Designing a nanobody against a DUF1330 protein

The target is a DUF1330 domain-containing protein from a Leptospiraceae bacterium. Its sequence, which may be one domain of the protein, is: MFMLYILVKLRIHADRLSEFEEYEERALSILRKHGGNLLYRLRPAREARTNNAHGFLDAEQNTEMITEIHLLHFPDYDSFQRYGQCPEKERLQAERDLIIAHTDIQLCNALQRPPF

The binder is a nanobody that starts as: QVQLVESGGGLVQAGGSLRLSCAASGRTSSLYIMGWFRQAQGKEREFVATIKWSDGSTYYTNSVKGRFTISRDDATNTVYLQMNSLKPEDTAIYYCAATSFTLSGGLQYPELYNYWGQGTQVTVSS

The predicted pose of the binder on its target:
Amino acid sequence: MFMLYILVKLRIHADRLSEFEEYEERALSILRKHGGNLLYRLRPAREARTNNAHGFLDAEQNTEMITEIHLLHFPDYDSFQRYGQCPEKERLQAERDLIIAHTDIQLCNALQRPPF
Amino acid sequence: QVQLVESGGGLVQAGGSLRLSCAASGRTSSLYIMGWFRQAQGKEREFVATIKWSDGSTYYTNSVKGRFTISRDDATNTVYLQMNSLKPEDTAIYYCAATSFTLSGGLQYPELYNYWGQGTQVTVSS
């Protein structure tokens, strides 16, 4: 059985974090229905809440993004493909597009431990 | 639910040009990115180019930048790959691919593409 590990970096509109939490709960339900799991949900430690907490935002943009890093797992490629094709995921897409500005994905191999 | 049909492959001399077409049909409203991968004999399938439906932005693998252009026709749900200055190294089966995932990065991973065409052969002779 091949296992799929997927590292997802999300850039979320900071003024939509409460909407993101509600969206994410429904999105995770769909993910789990197709055998997927959210193993870790992380924010960068140095700016985990908002960029404006330290005054480093570009004053001319008047916008903020929150970065989240998610590690997903699927038991195999077919499960991940079925998740990608499911109609329930499509129904959430318009809402997702308003909440999440960017999605970067890396496919990852699990290592047992480094050689040293 | 979505069907992709490629056309336009063939035999061409080095330095020549070809245009590939990929027509999408079925439930195409669920598609967010379409593009092209290629597979040379004995090699792994590799990313060539993609275009996002939402804003028309394009992405290319380095070996084809400046030579290949991806474009789309919204009216017909068709994506084109204009291949200029072809080299023997471009010889491969070219596959149209599409994904329902909204991606800004990770476009090079074939596993993230949910729909695939059957492929069209491009042969570039020296």

The site combines helical target residues between Tyr77 and Asp97 with a strand running from His102 to Leu107. Numbering is sequential along each chain and follows no antibody scheme. Every structure and binding outcome here is predicted by computation, and none is measured. Each design mutates the best binder so far, called the incumbent.

Problem: What happens when binder Tyr109, in the CDR3 loop, is mutated to Phe?

Solution: Predicted binding is essentially unchanged. Tyrosine rests against target Gln106 and Leu107, whereas phenylalanine only grazes target Ile105 and Gln106. New hydrogen bonds appear elsewhere without a net benefit. The hydroxyl seems dispensable, and the starting design remains the incumbent.

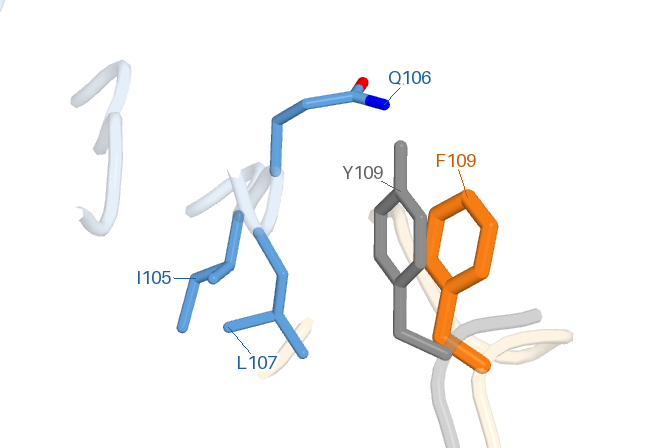
Binder Tyr109 to Phe, with the old side chain gray, the new one orange, and target Ile105, Gln106 and Leu107 blue. The close-ups each come from a single predicted structure, whose polar contacts are dashed; only those that persist from model to model count as bonds in the text.

Problem: How does the CDR3 mutation Gly105 to Ile fare?

Solution: The predicted effect is neutral, so the incumbent stays. The glycine backbone hydrogen-bonds to target Thr103, Asp104 and Ile105. Isoleucine gives up those bonds and lies against Asp104, which may partly compensate.

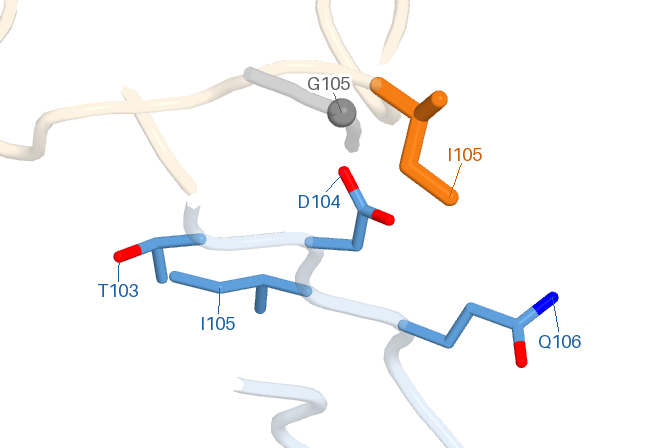
Binder Gly105 to Ile beside target Thr103, Asp104 and Ile105.

Problem: What about a smaller side chain there, Gly105 to Ala?

Solution: The modelled interaction stays about the same, and glycine is retained. Alanine only brushes the target strand from Thr103 to Ile105. The contacts do not explain why losing glycine's hydrogen bonds costs so little.

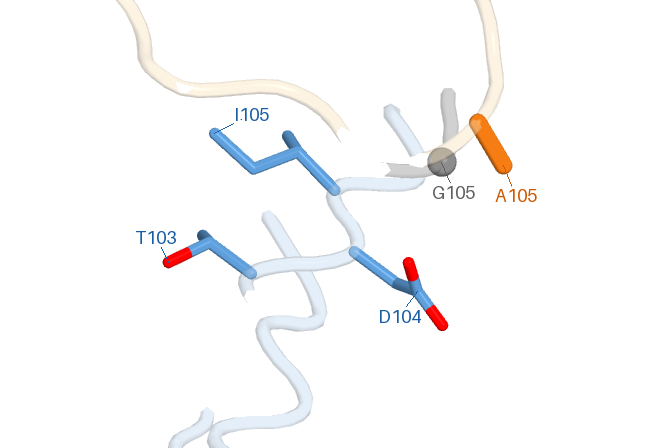
Binder Gly105 to Ala beside target Thr103, Asp104 and Ile105.

Problem: What does a larger ring do in CDR3, with Tyr109 to Trp?

Solution: Predicted binding is about level, and the incumbent stands. Tryptophan loses the packing against target Gln106 and Leu107 and finds no lasting partner, which suggests that this packing contributes little.

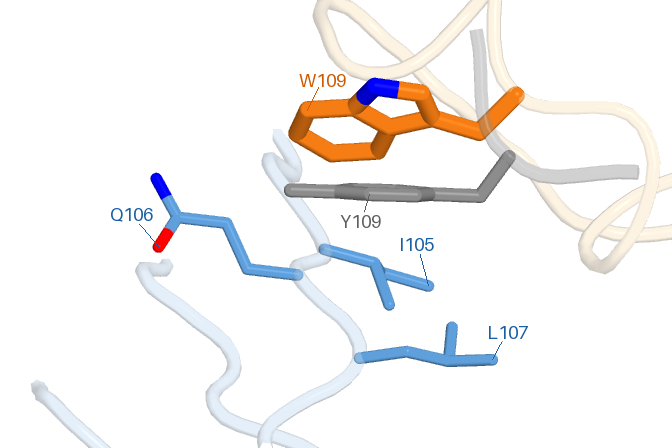
Binder Tyr109 to Trp near target Ile105, Gln106 and Leu107.

Problem: What follows from pairing Ser104 to Ala with Tyr109 to Phe, both in CDR3?

Solution: The pair is computed to be unfavorable and is dropped. Serine hydrogen-bonds to target His102 and the backbone of Thr103, while the variant cannot be placed reliably. Since Tyr109 to Phe is neutral alone, losing the serine hydroxyl is the likelier cause, although that mutation is not tested separately.

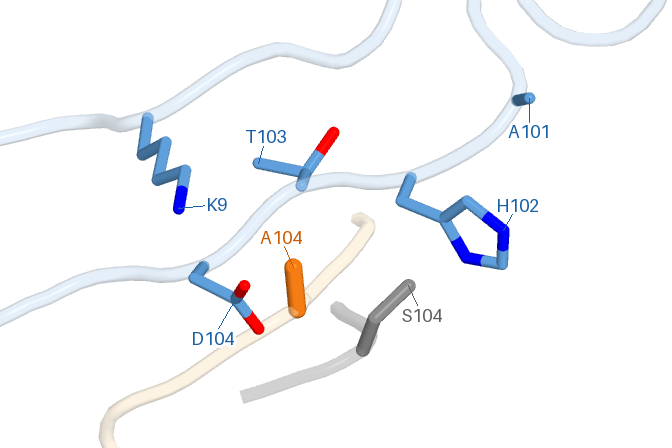
Binder Ser104 to Ala, laid onto the earlier pose, near target His102, Thr103 and Asp104.

Problem: How does CDR3 respond to a positive charge, Tyr109 to Arg?

Solution: Predicted binding is reduced, so tyrosine stays against target Gln106 and Leu107. The variant's placement is too uncertain to describe. With both aromatic replacements tolerated, the loop may need a ring here or may accommodate the charge poorly.

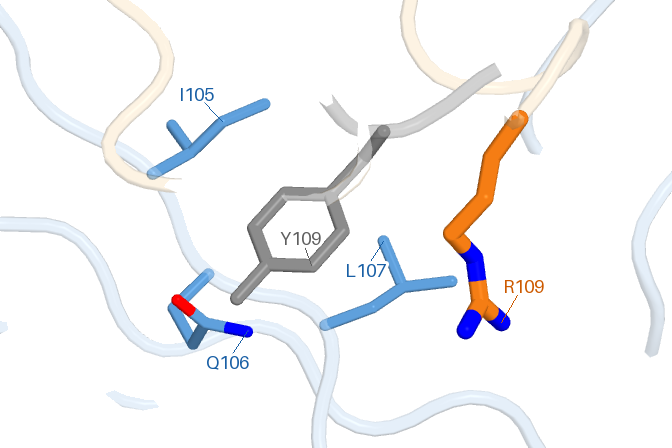
Binder Tyr109 to Arg near target Ile105, Gln106 and Leu107.

Problem: What is the effect of Glu111 to His, further along CDR3?

Solution: The predicted effect is negative, and glutamate is kept. It lies against target Tyr77 and Leu107, and its backbone hydrogen-bonds to target Gln81. Histidine yields no dependable arrangement, so a need for glutamate's charge or flexible shape is only an inference.

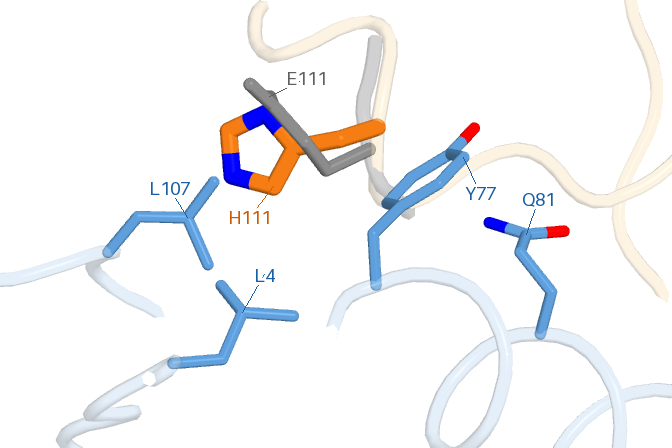
Binder Glu111 to His, laid onto the earlier pose, near target Tyr77, Gln81 and Leu107.

Problem: Suppose CDR3 takes both Leu112 to Asn and Tyr115 to Arg. What happens?

Solution: This design is expected to be a much weaker binder and is set aside. In the incumbent, leucine sits against target Phe80 and Ile105, and tyrosine against target Gln85. The variant has no trustworthy pose. A polar amide plausibly suits leucine's hydrophobic patch badly, but either mutation could contribute.

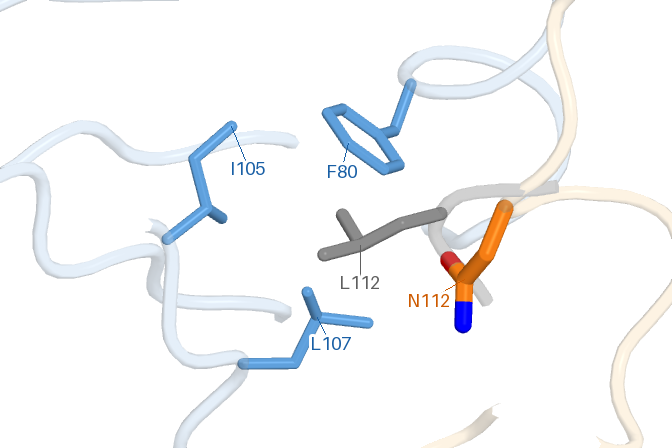
Binder Leu112 to Asn near target Phe80, Ile105 and Leu107.

Problem: What comes of shortening a CDR3 side chain, Asn114 to Ser?

Solution: Predicted binding is improved, and this design becomes the incumbent. Serine keeps the backbone hydrogen bond to target Gln85 but loses asparagine's packing against Gly84 and Gln85. Meanwhile, binder Ser100 gains a hydrogen bond to target Lys89. The loop may settle more comfortably without asparagine, though the local contacts offer no clear reason.

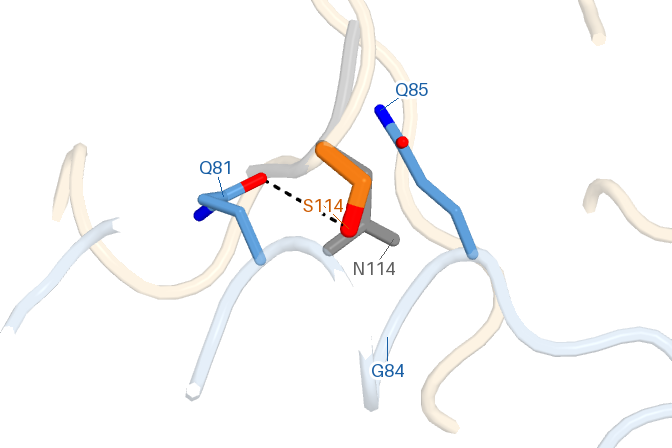
Binder Asn114 to Ser beside target Gln81, Gly84 and Gln85.

Problem: How does Ser100 to Tyr, near the start of CDR3, compare?

Solution: The modelled interaction gets weaker, and the incumbent holds. Serine hydrogen-bonds to target Lys89 and the backbone of Gly84. Tyrosine loses these bonds and merely skims target Gly84 and Gln93, probably because its ring carries the hydroxyl too far out.

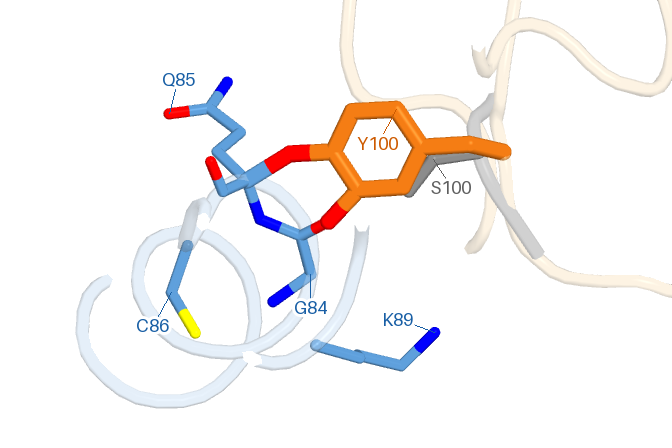
Binder Ser100 to Tyr near target Gly84, Gln85 and Lys89.

Problem: What do Glu111 to Phe and Leu112 to Tyr do together in CDR3?

Solution: They are computed to be unfavorable, and neither is kept. The binder adopts a different pose. Phenylalanine trades glutamate's target partners, including Tyr77, Gln81 and Leu107, for Ile6, Leu72, Phe80, Tyr83 and Ile105. Tyrosine keeps leucine's contact with target Ile105 but not Phe80. The new hydrophobic packing apparently fails to repay the rearrangement.

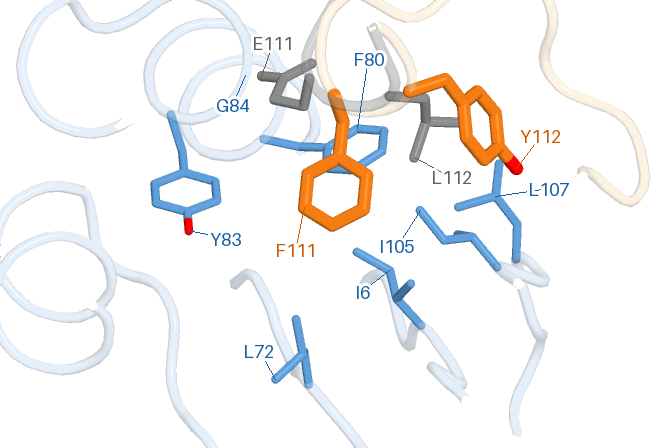
Binder Glu111 to Phe and Leu112 to Tyr, with the old binder laid onto the new pose, near target Phe80, Tyr83 and Ile105.

Problem: What should we expect from Thr102 to Tyr in CDR3?

Solution: Predicted binding is reduced, so the incumbent remains. There, threonine hydrogen-bonds to target Gln93, Arg96 and Asp97. Tyrosine instead leans on target Lys89, Gln93 and Arg96 and bonds to the Lys89 backbone. Other contacts shift, and binder Ser104 loses its bond to target His102. The ring may be too bulky for this polar spot.

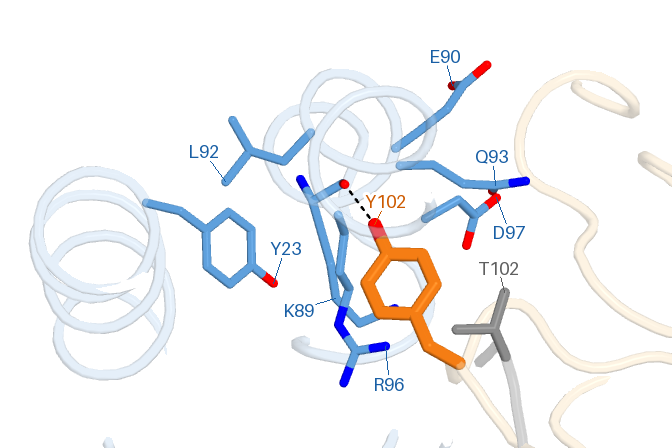
Binder Thr102 to Tyr among target Lys89, Gln93, Arg96 and Asp97.

Problem: At the end of CDR3, what does Tyr115 to Val do?

Solution: Predicted binding is about the same, and tyrosine is retained. Valine loses the packing against target Gln85, which binder Ser114 now touches, perhaps in compensation. The bond from binder Ser100 to target Lys89 also disappears, so it seems not to be essential.

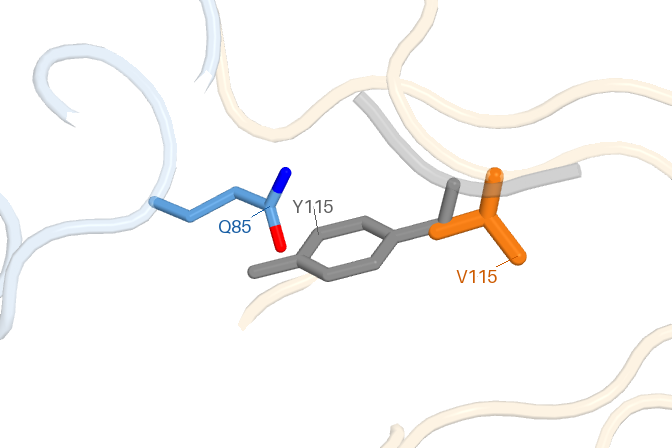
Binder Tyr115 to Val near target Gln85.

Problem: How does the design fare with Phe101 to Leu in CDR3?

Solution: The predicted effect is neutral, leaving the incumbent in place. Phenylalanine nestles against target Phe80, Tyr83, Gly84 and Lys89, while leucine hardly reaches Phe80 and Lys89. Binder Ser114 again gains packing against target Gln85, but the contacts do not readily explain the tolerance.

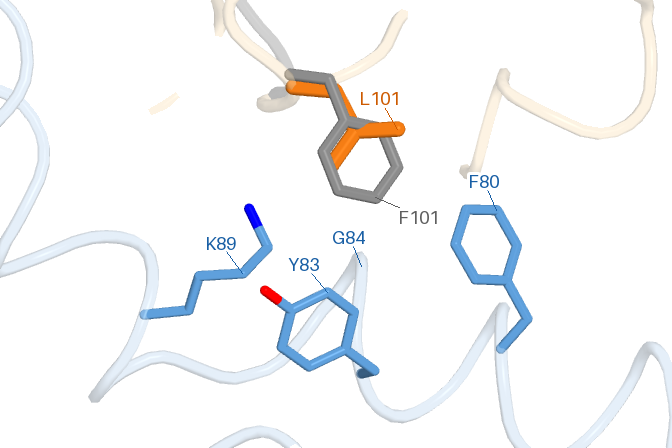
Binder Phe101 to Leu beside target Phe80, Tyr83, Gly84 and Lys89.

Problem: What happens with an aromatic ring at another CDR3 position, Ser114 to Phe?

Solution: The modelled interaction gets stronger, and Phe114 is carried forward. The backbone bond to target Gln85 survives, and the ring adds packing against target Phe80, Gln81 and Gly84. Glycine leaves an open patch on a helix, and covering it plausibly outweighs the hydrogen bonds lost from binder Ser100 to target Lys89 and from binder Thr102 to target Gln93.

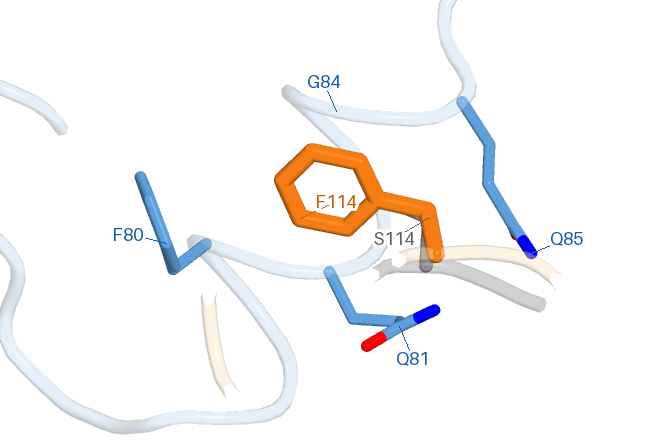
Binder Ser114 to Phe beside target Phe80, Gln81, Gly84 and Gln85.

Problem: Turning to the binder's CDR2 loop, what does Ser54 to Arg do?

Solution: The predicted effect is positive, and Arg54 joins the incumbent. Serine has no persistent target contact, whereas the long, positively charged arginine lies against target Asp97 and forms a salt bridge with it. That pairing probably explains the gain, although binder Thr102 also recovers its bond to target Gln93.

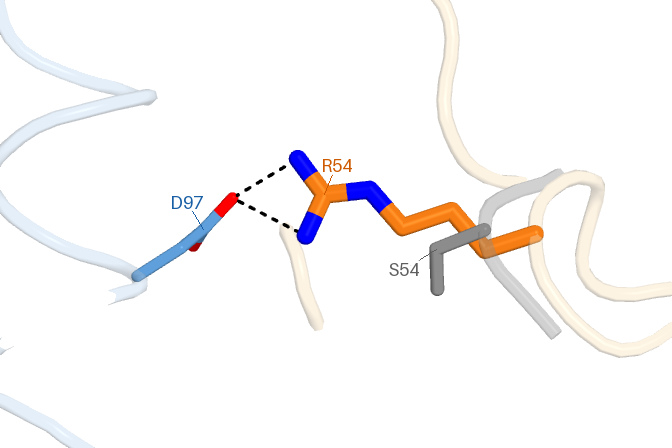
Binder Ser54 to Arg beside target Asp97.

Problem: What results from combining Ser100 to Thr with Thr102 to Asp in CDR3?

Solution: This design is expected to be a stronger binder, and both mutations are kept. Binder Thr100 preserves the bond to the target's Gly84 backbone and adds bonds to target Lys89. Binder Asp102 loses threonine's bonds to target Gln93 and Asp97 and puts its negative charge near that of Asp97, normally a liability. Meanwhile, CDR1 gains contacts with target Glu90, Gln93 and Asp97. The gains may outweigh the repulsion, but neither mutation can be credited alone.

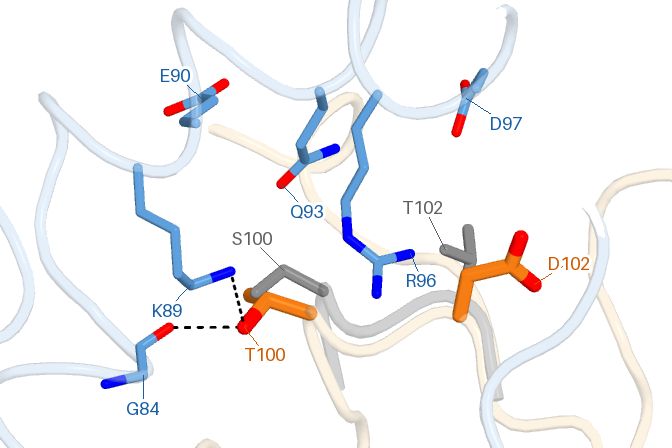
Binder Ser100 to Thr and Thr102 to Asp near target Gly84, Lys89, Gln93 and Asp97.

Problem: How does Tyr115 to Thr in CDR3 compare with this incumbent?

Solution: Predicted binding is reduced, so tyrosine stays. Threonine scarcely reaches target Gln85, where the ring rested. CDR3 gains contacts elsewhere, but CDR1 loses hydrogen bonds to target Gln85, Glu90 and Gln93. Because similarly sized valine is tolerated in an earlier incumbent, threonine's polarity or the changed surroundings may matter more than size.

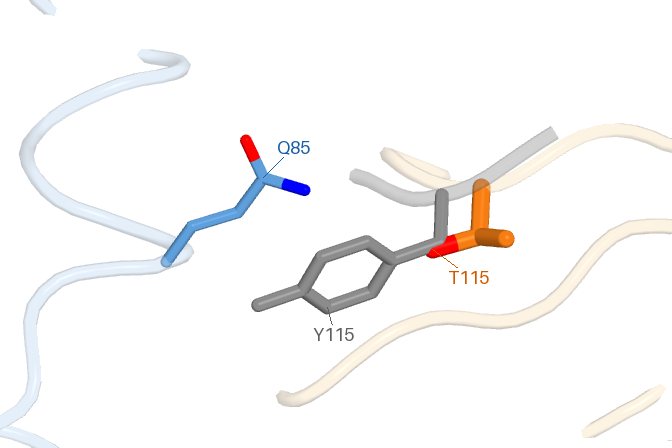
Binder Tyr115 to Thr near target Gln85.

The best design overall carries Ser54 to Arg, Ser100 to Thr, Thr102 to Asp and Asn114 to Phe, the last reached by way of serine. It is expected to be a far stronger binder than the starting design, and its interface is predicted with confidence. Its sequence is: QVQLVESGGGLVQAGGSLRLSCAASGRTSSLYIMGWFRQAQGKEREFVATIKWRDGSTYYTNSVKGRFTISRDDATNTVYLQMNSLKPEDTAIYYCAATTFDLSGGLQYPELYFYWGQGTQVTVSS

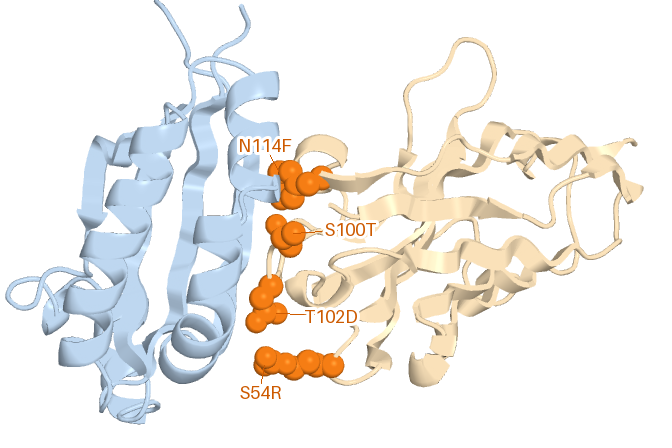
The final complex, with the target pale blue, the binder pale orange and the side chains that differ from the start as orange spheres.

What, then, does this target want from a binder? The predictions favor a CDR3 that spans the helical surface and the strand. At its center, hydrophobic binder residues Phe101, Leu103, Leu112 and Phe114 cover the region around target Phe80, Gly84 and Ile105. Phenylalanine is the best residue tried at binder position 114, while position 101 also accepts leucine. Binder Ser104 and Gly105 pair with the target strand, where the serine hydroxyl appears useful and the glycine is replaceable.

Around that center, the predictions favor arginine at binder position 54 to meet target Asp97, and compact polar residues at binder positions 100 and 102, with Thr and Asp supported only as a pair. They also favor keeping the binder's Glu111, its Tyr115 and an aromatic ring at 109. Binder Arg27 forms a salt bridge with target Glu90, though no mutation tests its worth.

The predictions disfavor tyrosine at binder positions 100 and 102, arginine at 109, histidine at 111 and threonine at 115. Among paired binder mutations, they disfavor Ala104 with Phe109, Phe111 with Tyr112 and, most strongly, Asn112 with Arg115.